The site on this SAV_915 family protein from Actinomycetes poses a mixed chemical problem. Exposed hydrophobic side chains and backbone groups lie among arginines and aspartates, so a binder has to cover greasy surface without stranding a charge or a hydrogen-bonding group.

Target: MAVPAHFPPVIYVPCVQSAATPNDATVRLRTTRDGRSALLVLSALDRLHTCVGPDEPWLVMPTERLMTVRESVSIDLVLLDVVVPQNEWAAPS

Starting antibody Fv: VH: QVQLQQSGPRLVRPSQTLSLTCAISGDSDFARYYLYSWIRQSPSRGLEWLGRTSLGSIWGNDYAVSVKSRITVNPDTSRNQFTLQLNSVTPEDTALYYCARDGFFDSGTPGAFDYWGQGTLVTVSS VL: QSALTQPASVSGSPGQSITISCTGTSSLQINYNGVSWYQQHPDKAPKVLLYENSKRPSGVSSRFSGSKSGNTASLTISGLQAEDQADYHCSSFVGRGYFVFGGGTKLTVL

Predicted starting complex, target first:
């Protein structure tokens, strides 16, 4: 399934932890209130900070790479620029 | 106070695309805290959820199976709006169409459609 | 043919309590995310009464209460008033990714 036209060509992807290389990173999945697996991605670094917090580990990738990520990881939804409540933000490491 | 204001044509011919717009007003950047849905109502099928998006867009299966092959719900982030496009309509698509706001996460937002647009009666007829 | 079954109609007199049920199927059960309830007066958009089975949004009367037992959710309206005459809809995700509304219940206040 093709990436929606509204997605920018490059995206910021939250990770569980900081990694030395993109191949060592584990993307941070969240569970929606309806029980589905979601990946929240951001259009810019300042957007990442306002949406998921200043302490969230991240990496950047071409948006087309998401097709590969979705094939290798069970992800039901990819959401662009959704704000997460501050009580769910990652703590300073 | 959040308001959802609908616009779009009320008459669509069979085989054409039904297009509706929902504008969100009365709120700040917290509009990105929610998802937004299209729901229709007809005497024969009652309320029927069609699909949803975030203002940043969603990639995934967030459309009802019954319309999945014909529907697109897109945000217009710069105008604080989102649209419904339903392709290849038939008279069975005649209904009262609503847009609605939906909570996404369980903390801080209701897990329900808490604000609804005014409704747009769309007739599909020759 | 909704996956959520509600009675078509229910009636009561002013001051009474009434209950409206909402039941999933054996194969498509109401999950732990629960049920939301909506009130709809004629020619008006639905208005949320309850979410997550029993939580009331700000501004909704405490006369509206809800519960869930197994695969059945219930909306109870106590101290029935004339303005409660309306259609009532439940909604939930039933199974993974299937969001549905019940068929609706017409409440008549006698």
């Amino acid at each position: 399934m093709a990436v929606p036209a509204h997605f920018p060509p490059v995206i910021y992807v939250p990770c569980v932890q900081s990694a030395a290389t993109p191949n060592d990173a584990t993307v941070r999945l969240r569970t929606t209130r309806d029980g589905r697996s979601a990946l929240l991605v951001l259009s810019a670094l300042d957007r990442l900070h306002t949406c998921v917090g200043p302490d969230e580990p991240w990496l950047v990738m071409p948006t087309e790479r998401l097709m590969t990520v979705r094939e290798s990881v069970s992800i039901d939804l990819v959401l662009l620029d959704v704000v997460v409540p501050q009580n769910e933000w990652a703590a300073p490491s | 106070q959040v308001q959802l204001q609908q616009s779009g044509p009320r008459l669509v011919r069979p085989s054409q695309t039904l297009s509706l717009t929902c504008a969100i007003s009365g709120d700040s950047d917290f509009a990105r805290y929610y998802l937004y849905s299209w729901i229709r109502q007809s005497p024969s099928r009652g309320l029927e959820w069609l699909g949803r998006t975030s203002l940043g867009s969603i990639w995934g299966n967030d459309y009802a199976v019954s319309v999945k092959s014909r529907i697109t719900v897109n945000p217009d982030t710069s105008r604080n709006q989102f649209t419904l496009q339903l392709n290849s309509v038939t008279p069975e698509d005649t209904a009262l169409y609503y847009c609605a706001r939906d909570g996404f996460f369980d903390s801080g937002t209701p897990g329900a459609f808490d604000y609804w647009g005014q409704g747009t009666l769309v007739t599909v007829s020759s | 043919q909704s996956a959520l079954t509600q009675p078509a109609s229910v009636s009561g007199s002013p001051g009474q309590s009434i209950t409206i049920s909402c039941t999933g199927t054996s194969s498509l059960q109401i999950n732990y995310n629960g049920v939301s309830w909506y009130q709809q007066h004629p020619d008006k958009a639905p208005k949320v009464l309850l979410y997550e089975n029993s939580k009331r949004p700000s501004g909704v009367s405490s006369r509206f209460s809800g519960s869930k037992s197994g695969n059945t959710a219930s909306l109870t309206i106590s101290g029935l008033q004339a303005e409660d005459q309306a259609d009532y809809h439940c909604s939930s995700f039933v199974g993974r990714g299937y969001f549905v509304f019940g068929g609706g219940t017409k409440l008549t206040v006698l």

The structures and binding effects below may be plausible, but all are computed, not measured. Numbering is sequential along each chain. Binder residues carry VH or VL, and unlabelled residues are the target's.

## Mutant 1

VH Ser57Leu + VL Asn33Trp + VL Arg96His gives a predicted loss against the starting design. Originally, VH Ser57 and VL Asn33 hydrogen-bond to the backbones of Leu80 and Arg33, and VL Arg96 forms a salt bridge with Asp76. Mostly neutral histidine probably weakens that bridge, but the mutant cannot be placed reliably.

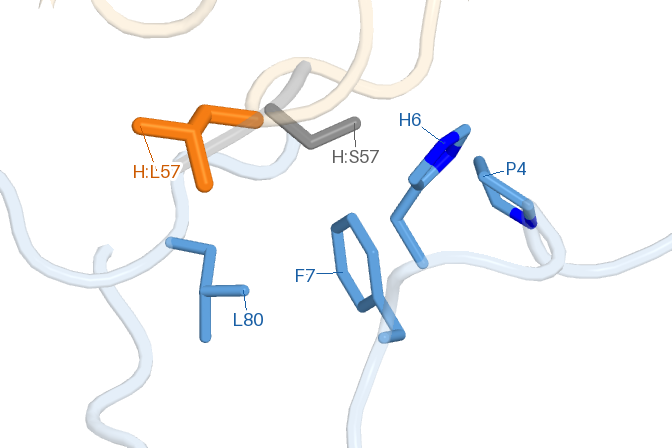
VH Ser57Leu, with the old side chain gray, the new one orange, and target Pro4, His6, Phe7 and Leu80 blue. Throughout, dashed lines are the polar contacts of just the one model drawn; the text counts only contacts that most of the models share.

## Mutant 2

VH Tyr33Asn + VH Leu55Val + VH Gly60Leu brings a large predicted gain and becomes the working design. VH Leu60 rests against Arg70, Asp76 and Leu77, which glycine only grazes. VH Asn33 gives up the tyrosine's packing against Val83 and Pro85, while VH position 55 has no steady contact either way. Elsewhere, VH Arg32 settles against Val83 and VH Arg52 loses its salt bridge to Asp34. Extra burial by the leucine is a plausible cause, though not isolated.

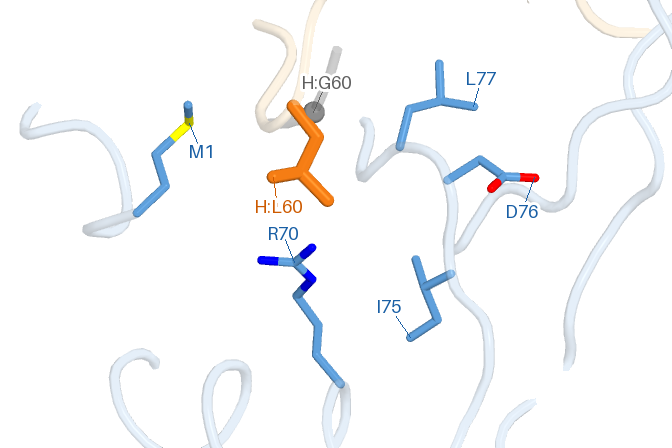
VH Gly60Leu beside target Arg70, Asp76 and Leu77.

## Mutant 3

VH Arg32Trp + VH Trp59Leu + VL Phe93Asn scores below the working design. VH Trp59 spans a largely hydrophobic patch including Pro4, Phe7, Leu66, Met67 and Val78, whereas leucine reaches only Arg70 and Asp76. VL Asn93 retains little contact with Asp34. VH Trp32 finds His6, Leu80 and Asp81, apparently without compensating.

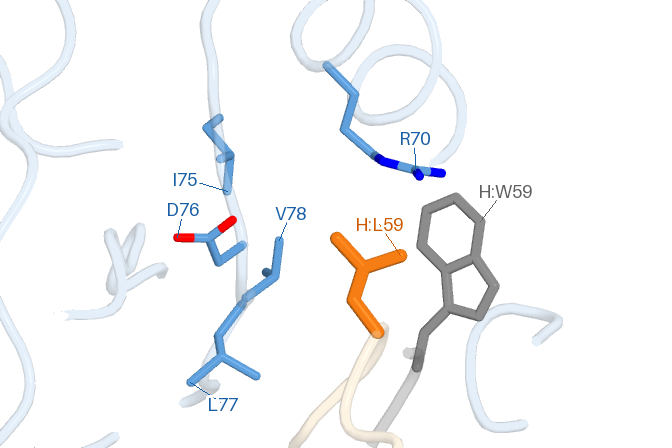
VH Trp59Leu near target Arg70 and Asp76, with the old binder overlaid on the new pose.

## Mutant 4

With VH Asn33Leu + VH Ile58Leu + VH Ser107Asn, the modelled interface deteriorates sharply. Beforehand, VH Ile58 lies against Leu77 and Leu79, and the VH Ser107 backbone bonds to Arg33. No trustworthy structure emerges to show which change hurts.

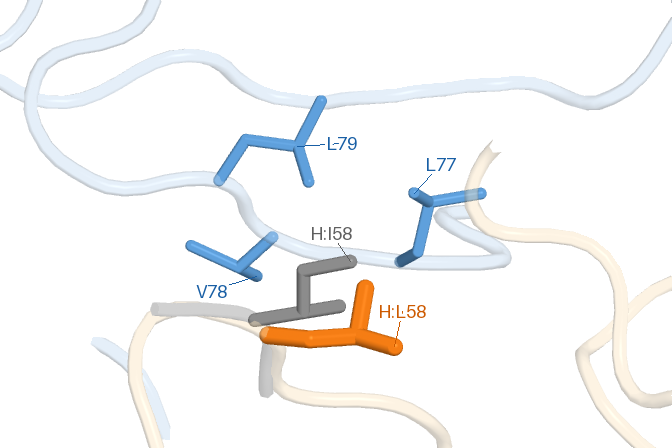
VH Ile58Leu with target Leu77, Val78 and Leu79.

## Mutant 5

VH Ser57Ala + VH Trp59Leu + VH Ser107Asp underperforms in silico. VH Leu59 keeps the backbone bond to Val78 but loses Pro4, Phe7, Leu66 and Met67, suggesting that backbone pairing cannot replace the ring's coverage. The other two positions lose their contacts with His6 and Arg33, although new bonds to Leu80 and Val83 appear elsewhere.

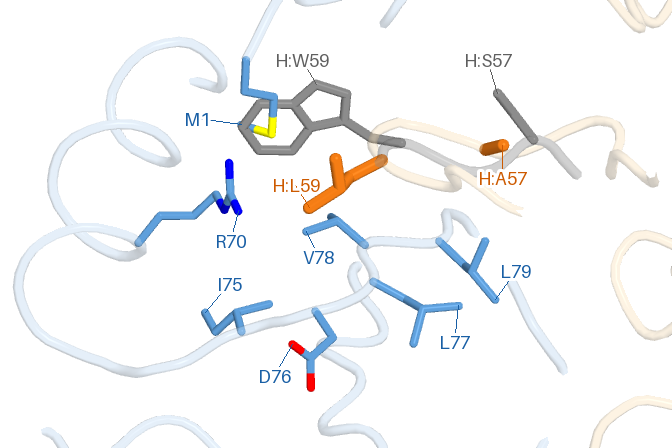
VH Trp59Leu + VH Ser57Ala near target Arg70, Val78 and Leu79.

## Mutant 6

VH Asn33Leu + VH Ser57Ala + VH Trp59Leu produces a large predicted loss, and no dependable pose. It shares two mutations with mutant 5 yet fares worse, hinting that leucine suits VH position 33, beside Val83, poorly.

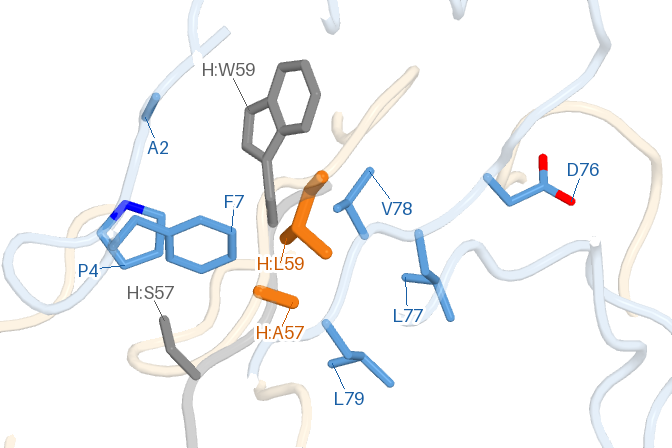
VH Trp59Leu + VH Ser57Ala with target Pro4, Phe7 and Val78.

## Mutant 7

VH Phe104Tyr + VH Gly111Asp + VL Arg96Tyr scores far below the working design. There, VH Phe104 contacts Thr32 and Asp34 and pairs with the Arg33 backbone, while the other two residues skim Arg33 and Arg36. An added hydroxyl or carboxylate may be costly to bury, but the mutant's placement is uncertain.

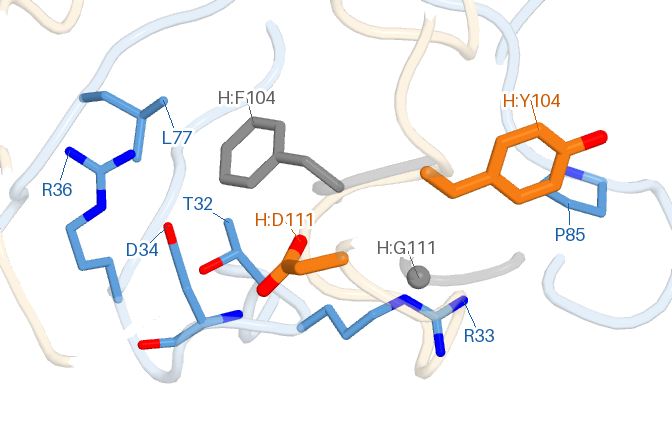
VH Phe104Tyr + VH Gly111Asp overlaid on the earlier pose, near target Thr32, Arg33 and Asp34.

## Mutant 8

For VH Arg32Gly + VH Trp59Leu + VH Phe105Tyr, the predicted loss is large. The mutations remove the tryptophan and the arginine side chain lying against Val83, and make a ring that touches Thr32 and Val82 more polar. No reliable complex shows the consequences.

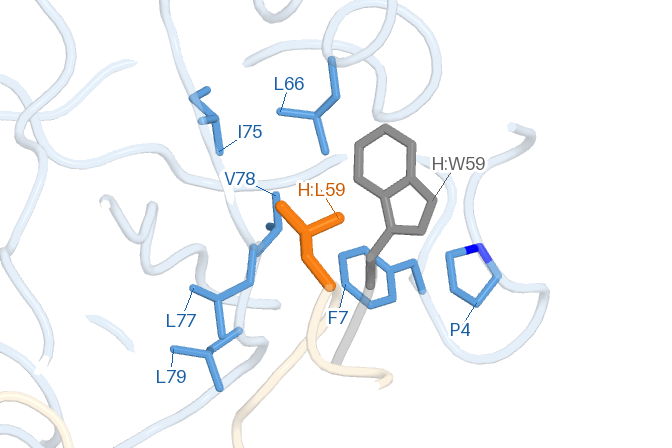
VH Trp59Leu overlaid on the earlier pose, near target Pro4, Phe7 and Leu66.

## Mutant 9

VH Ile58Leu + VL Gly34Asp + VL Arg96Lys outperforms the working design in silico, and all three mutations carry forward. VH Leu58 trades Leu77 and Leu79 for Pro4, Phe7 and Val78, and pairs with the Val78 backbone. VH Gly56 pairs with Leu80, while VH Trp59 gains Leu77 and releases Ala2. VL Lys96 leans on Arg36, and VL Asp34 makes no steady contact.

CDR-H2 seems to shift its register along the target strand. Mutant 4 also contains VH Leu58, however, so any benefit may depend on the accompanying mutations.

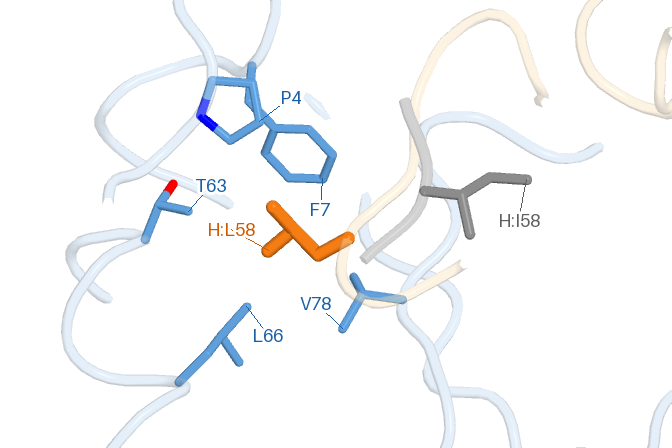
VH Ile58Leu near target Pro4, Phe7 and Val78, with the old binder overlaid on the new pose.

## Mutant 10

VH Asn33Val + VH Phe104Pro + VH Phe105Pro scores far below the new working design. The two phenylalanines together cover Thr32, Leu40, Leu77, Leu79 and Val82, and their backbones bond to Arg33. Proline lacks both the aromatic ring and a backbone NH, which may explain why no convincing pose emerges.

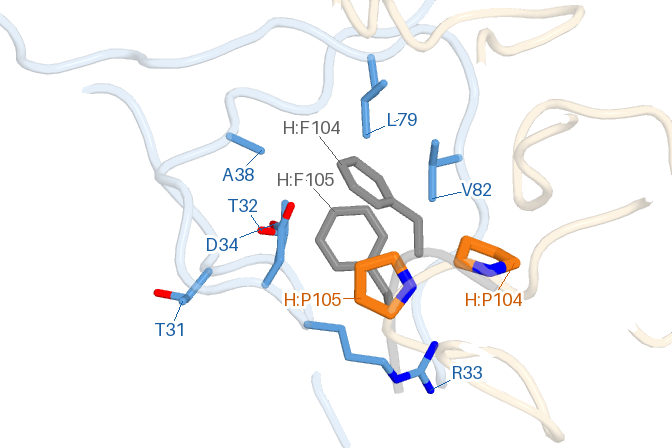
VH Phe104Pro + VH Phe105Pro overlaid on the earlier pose, near target Thr32, Arg33 and Leu79.

## Mutant 11

Under VH Arg32Lys + VH Phe104Trp + VH Asp106Thr, the modelled interface deteriorates greatly. VH Trp104, perhaps too bulky, loses Thr32, Leu77 and Leu79 and merely brushes Arg33. VH Thr106 offers Arg33 a backbone hydrogen bond in place of a salt bridge, and VH Lys32 leaves Asp81.

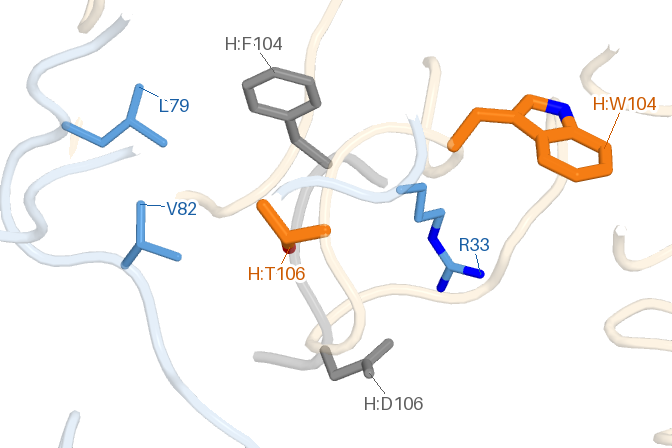
VH Phe104Trp + VH Asp106Thr near target Arg33, Leu79 and Val82, with the old binder overlaid on the new pose.

## Mutant 12

VH Ser57Leu + VH Leu58Lys + VH Asp106Glu causes a heavy predicted loss. The new geometry is unresolved, but lysine would bring charge among Pro4, Phe7 and Val78, and the longer glutamate could disturb the Arg33 salt bridge.

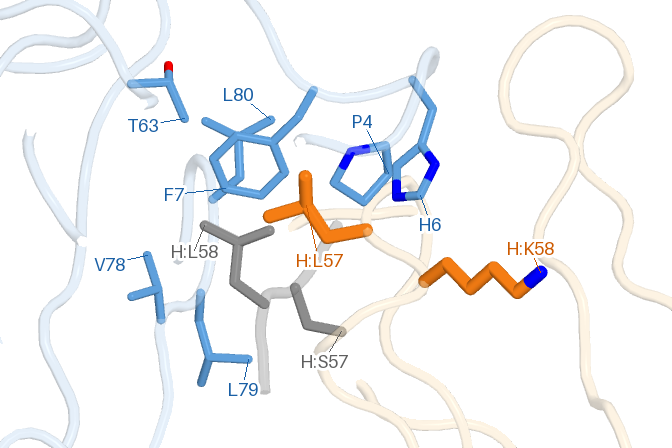
VH Leu58Lys + VH Ser57Leu overlaid on the earlier pose, near target Pro4, Phe7 and Val78.

## Mutant 13

VH Arg32Gly + VH Phe105Tyr + VH Ser107Asp underperforms badly in silico, with no reliable placement. VH Phe105 sits against Leu40, Leu79 and Val82, probably poor company for a hydroxyl. Glycine also removes the side chain touching Asp81, and since mutant 8 shares both changes, their effects stay entangled.

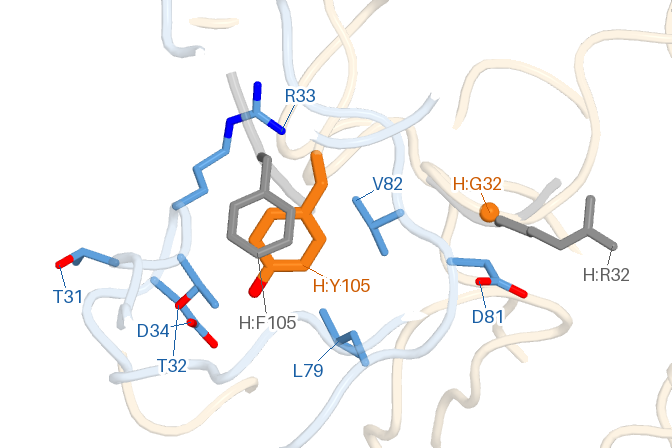
VH Phe105Tyr + VH Arg32Gly overlaid on the earlier pose, near target Leu79, Asp81 and Val82.

## Mutant 14

VH Leu58Trp + VH Leu60Arg + VL Gly97Thr gives a steep predicted loss. Tryptophan may crowd the Pro4 and Phe7 patch, arginine may repel Arg36, and threonine may distort a backbone that bonds to Asp34. Without a credible pose, these remain guesses.

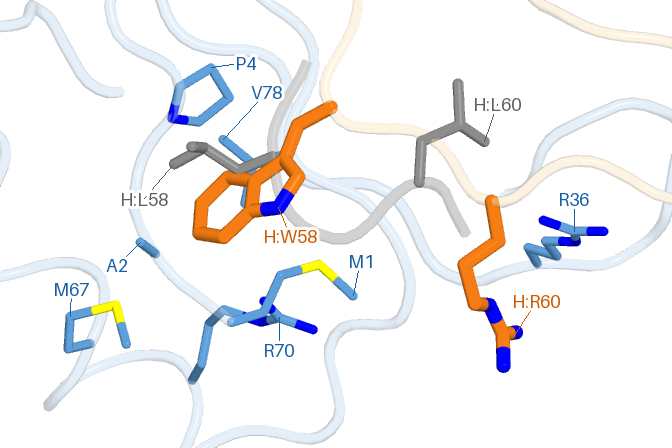
VH Leu58Trp + VH Leu60Arg with target Pro4, Arg36, Met67 and Arg70.

## Mutant 15

VH Leu58Phe + VH Trp59Leu + VH Phe104Val scores below the working design. VH Phe58 keeps the leucine's contacts and extends to Met67 and the target's N-terminus. However, VH Leu59 loses Met1, Leu66 and Val78, and VH Val104 loses Leu77. Shrinking those two side chains seemingly outweighs the added packing.

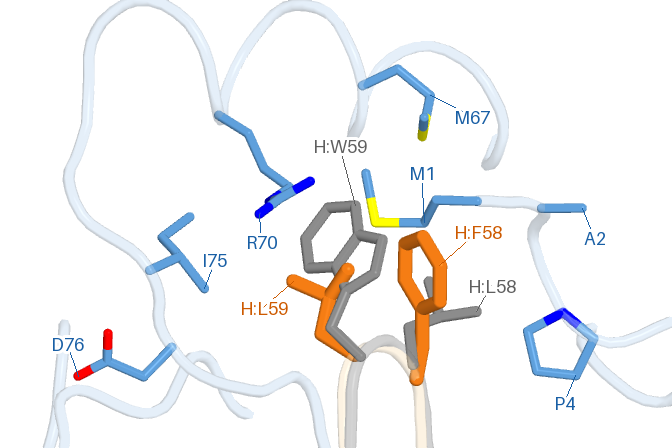
VH Leu58Phe + VH Trp59Leu among target Met1, Pro4, Met67 and Arg70.

## Mutant 16

With VH Arg32Gly + VH Asn33Tyr + VH Gly111Leu, the modelled interface deteriorates severely. VH Tyr33 exchanges the hydrogen bond to Val83 for packing against Val82, Val84 and Pro85, and VH Leu111 engages Arg33. The binder shifts and loses its backbone pairing with Val78 and Leu80, which probably matters more than the new contacts.

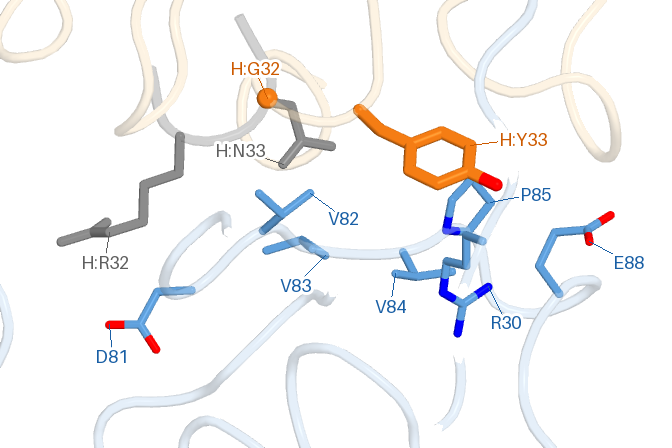
VH Asn33Tyr + VH Arg32Gly beside target Val82, Val83, Val84 and Pro85.

## Mutant 17

VH Arg32Gly + VH Gly56Arg + VH Trp59Leu yields a large predicted loss. VH Gly56 pairs with the Leu80 backbone, where a long side chain may not fit. The mutant cannot be positioned with confidence, and losing the tryptophan is another likely cost.

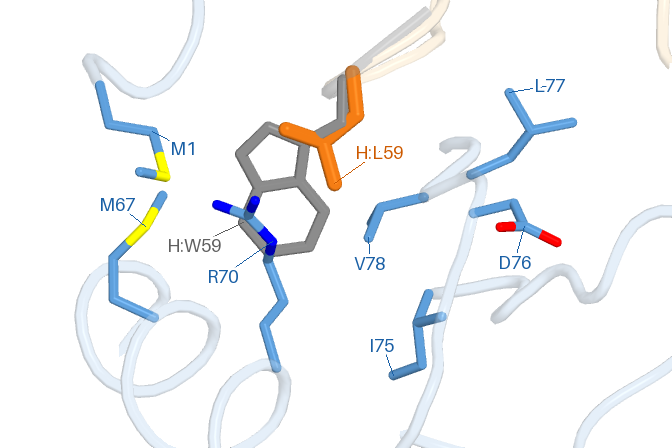
VH Trp59Leu with target Met1, Arg70, Leu77 and Val78.

## Mutant 18

VH Gly56Val + VH Trp59Met + VL Lys96Arg underperforms by a wide margin in silico. Branched valine could hinder the Leu80 pairing, and flexible methionine may cover Leu66 and Leu77 less well than an indole, though no dependable structure confirms either.

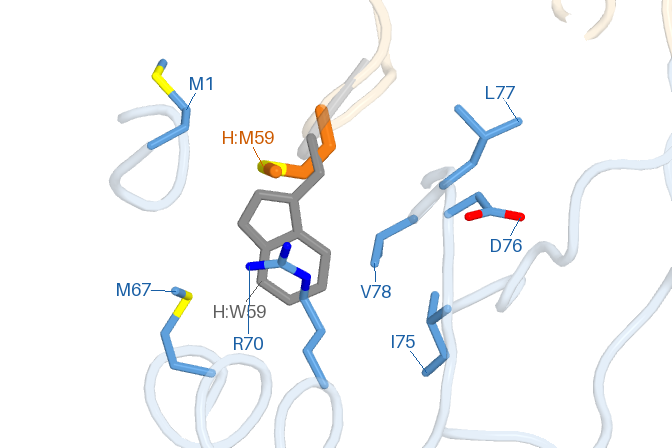
VH Trp59Met with target Met1, Arg70, Leu77 and Val78.

## What this target wants

The best design is mutant 9, which carries VH Tyr33Asn + VH Leu55Val + VH Ile58Leu + VH Gly60Leu + VL Gly34Asp + VL Arg96Lys. It scores far above the start, with moderate confidence in its modelled interface.

Final sequence: VH: QVQLQQSGPRLVRPSQTLSLTCAISGDSDFARNYLYSWIRQSPSRGLEWLGRTSVGSLWLNDYAVSVKSRITVNPDTSRNQFTLQLNSVTPEDTALYYCARDGFFDSGTPGAFDYWGQGTLVTVSS VL: QSALTQPASVSGSPGQSITISCTGTSSLQINYNDVSWYQQHPDKAPKVLLYENSKRPSGVSSRFSGSKSGNTASLTISGLQAEDQADYHCSSFVGKGYFVFGGGTKLTVL

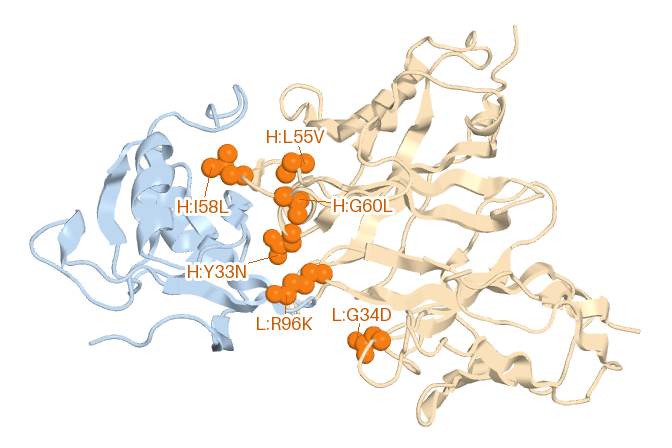
The final complex, with the target pale blue, the binder pale orange and the changed side chains as orange spheres.

The predictions favor a CDR-H2 that pairs with the target strand, through VH Gly56 to Leu80 and VH Leu58 to Val78. That leucine also covers Pro4 and Phe7, while the broad ring of VH Trp59 covers Leu66, Arg70 and Leu77. Leucine at VH 60 arrives with a large predicted gain, though it ends up making little contact.

In CDR-H3, they favor phenylalanines at VH 104 and 105 over Thr32 and Leu79. Complementary charges surround this core: VH Asp106 and VL Glu52 meet Arg33, VH Arg52 meets Asp34, and VH Asp62 meets Arg36. Small, polar VH Asn33 suits the Val83 backbone.

The models argue against shrinking VH Trp59, adding a side chain at VH 56, charging VH 58, putting hydrophobic bulk at VH 33, or altering either phenylalanine. Every mutant combines three changes, so each of these preferences is an inference.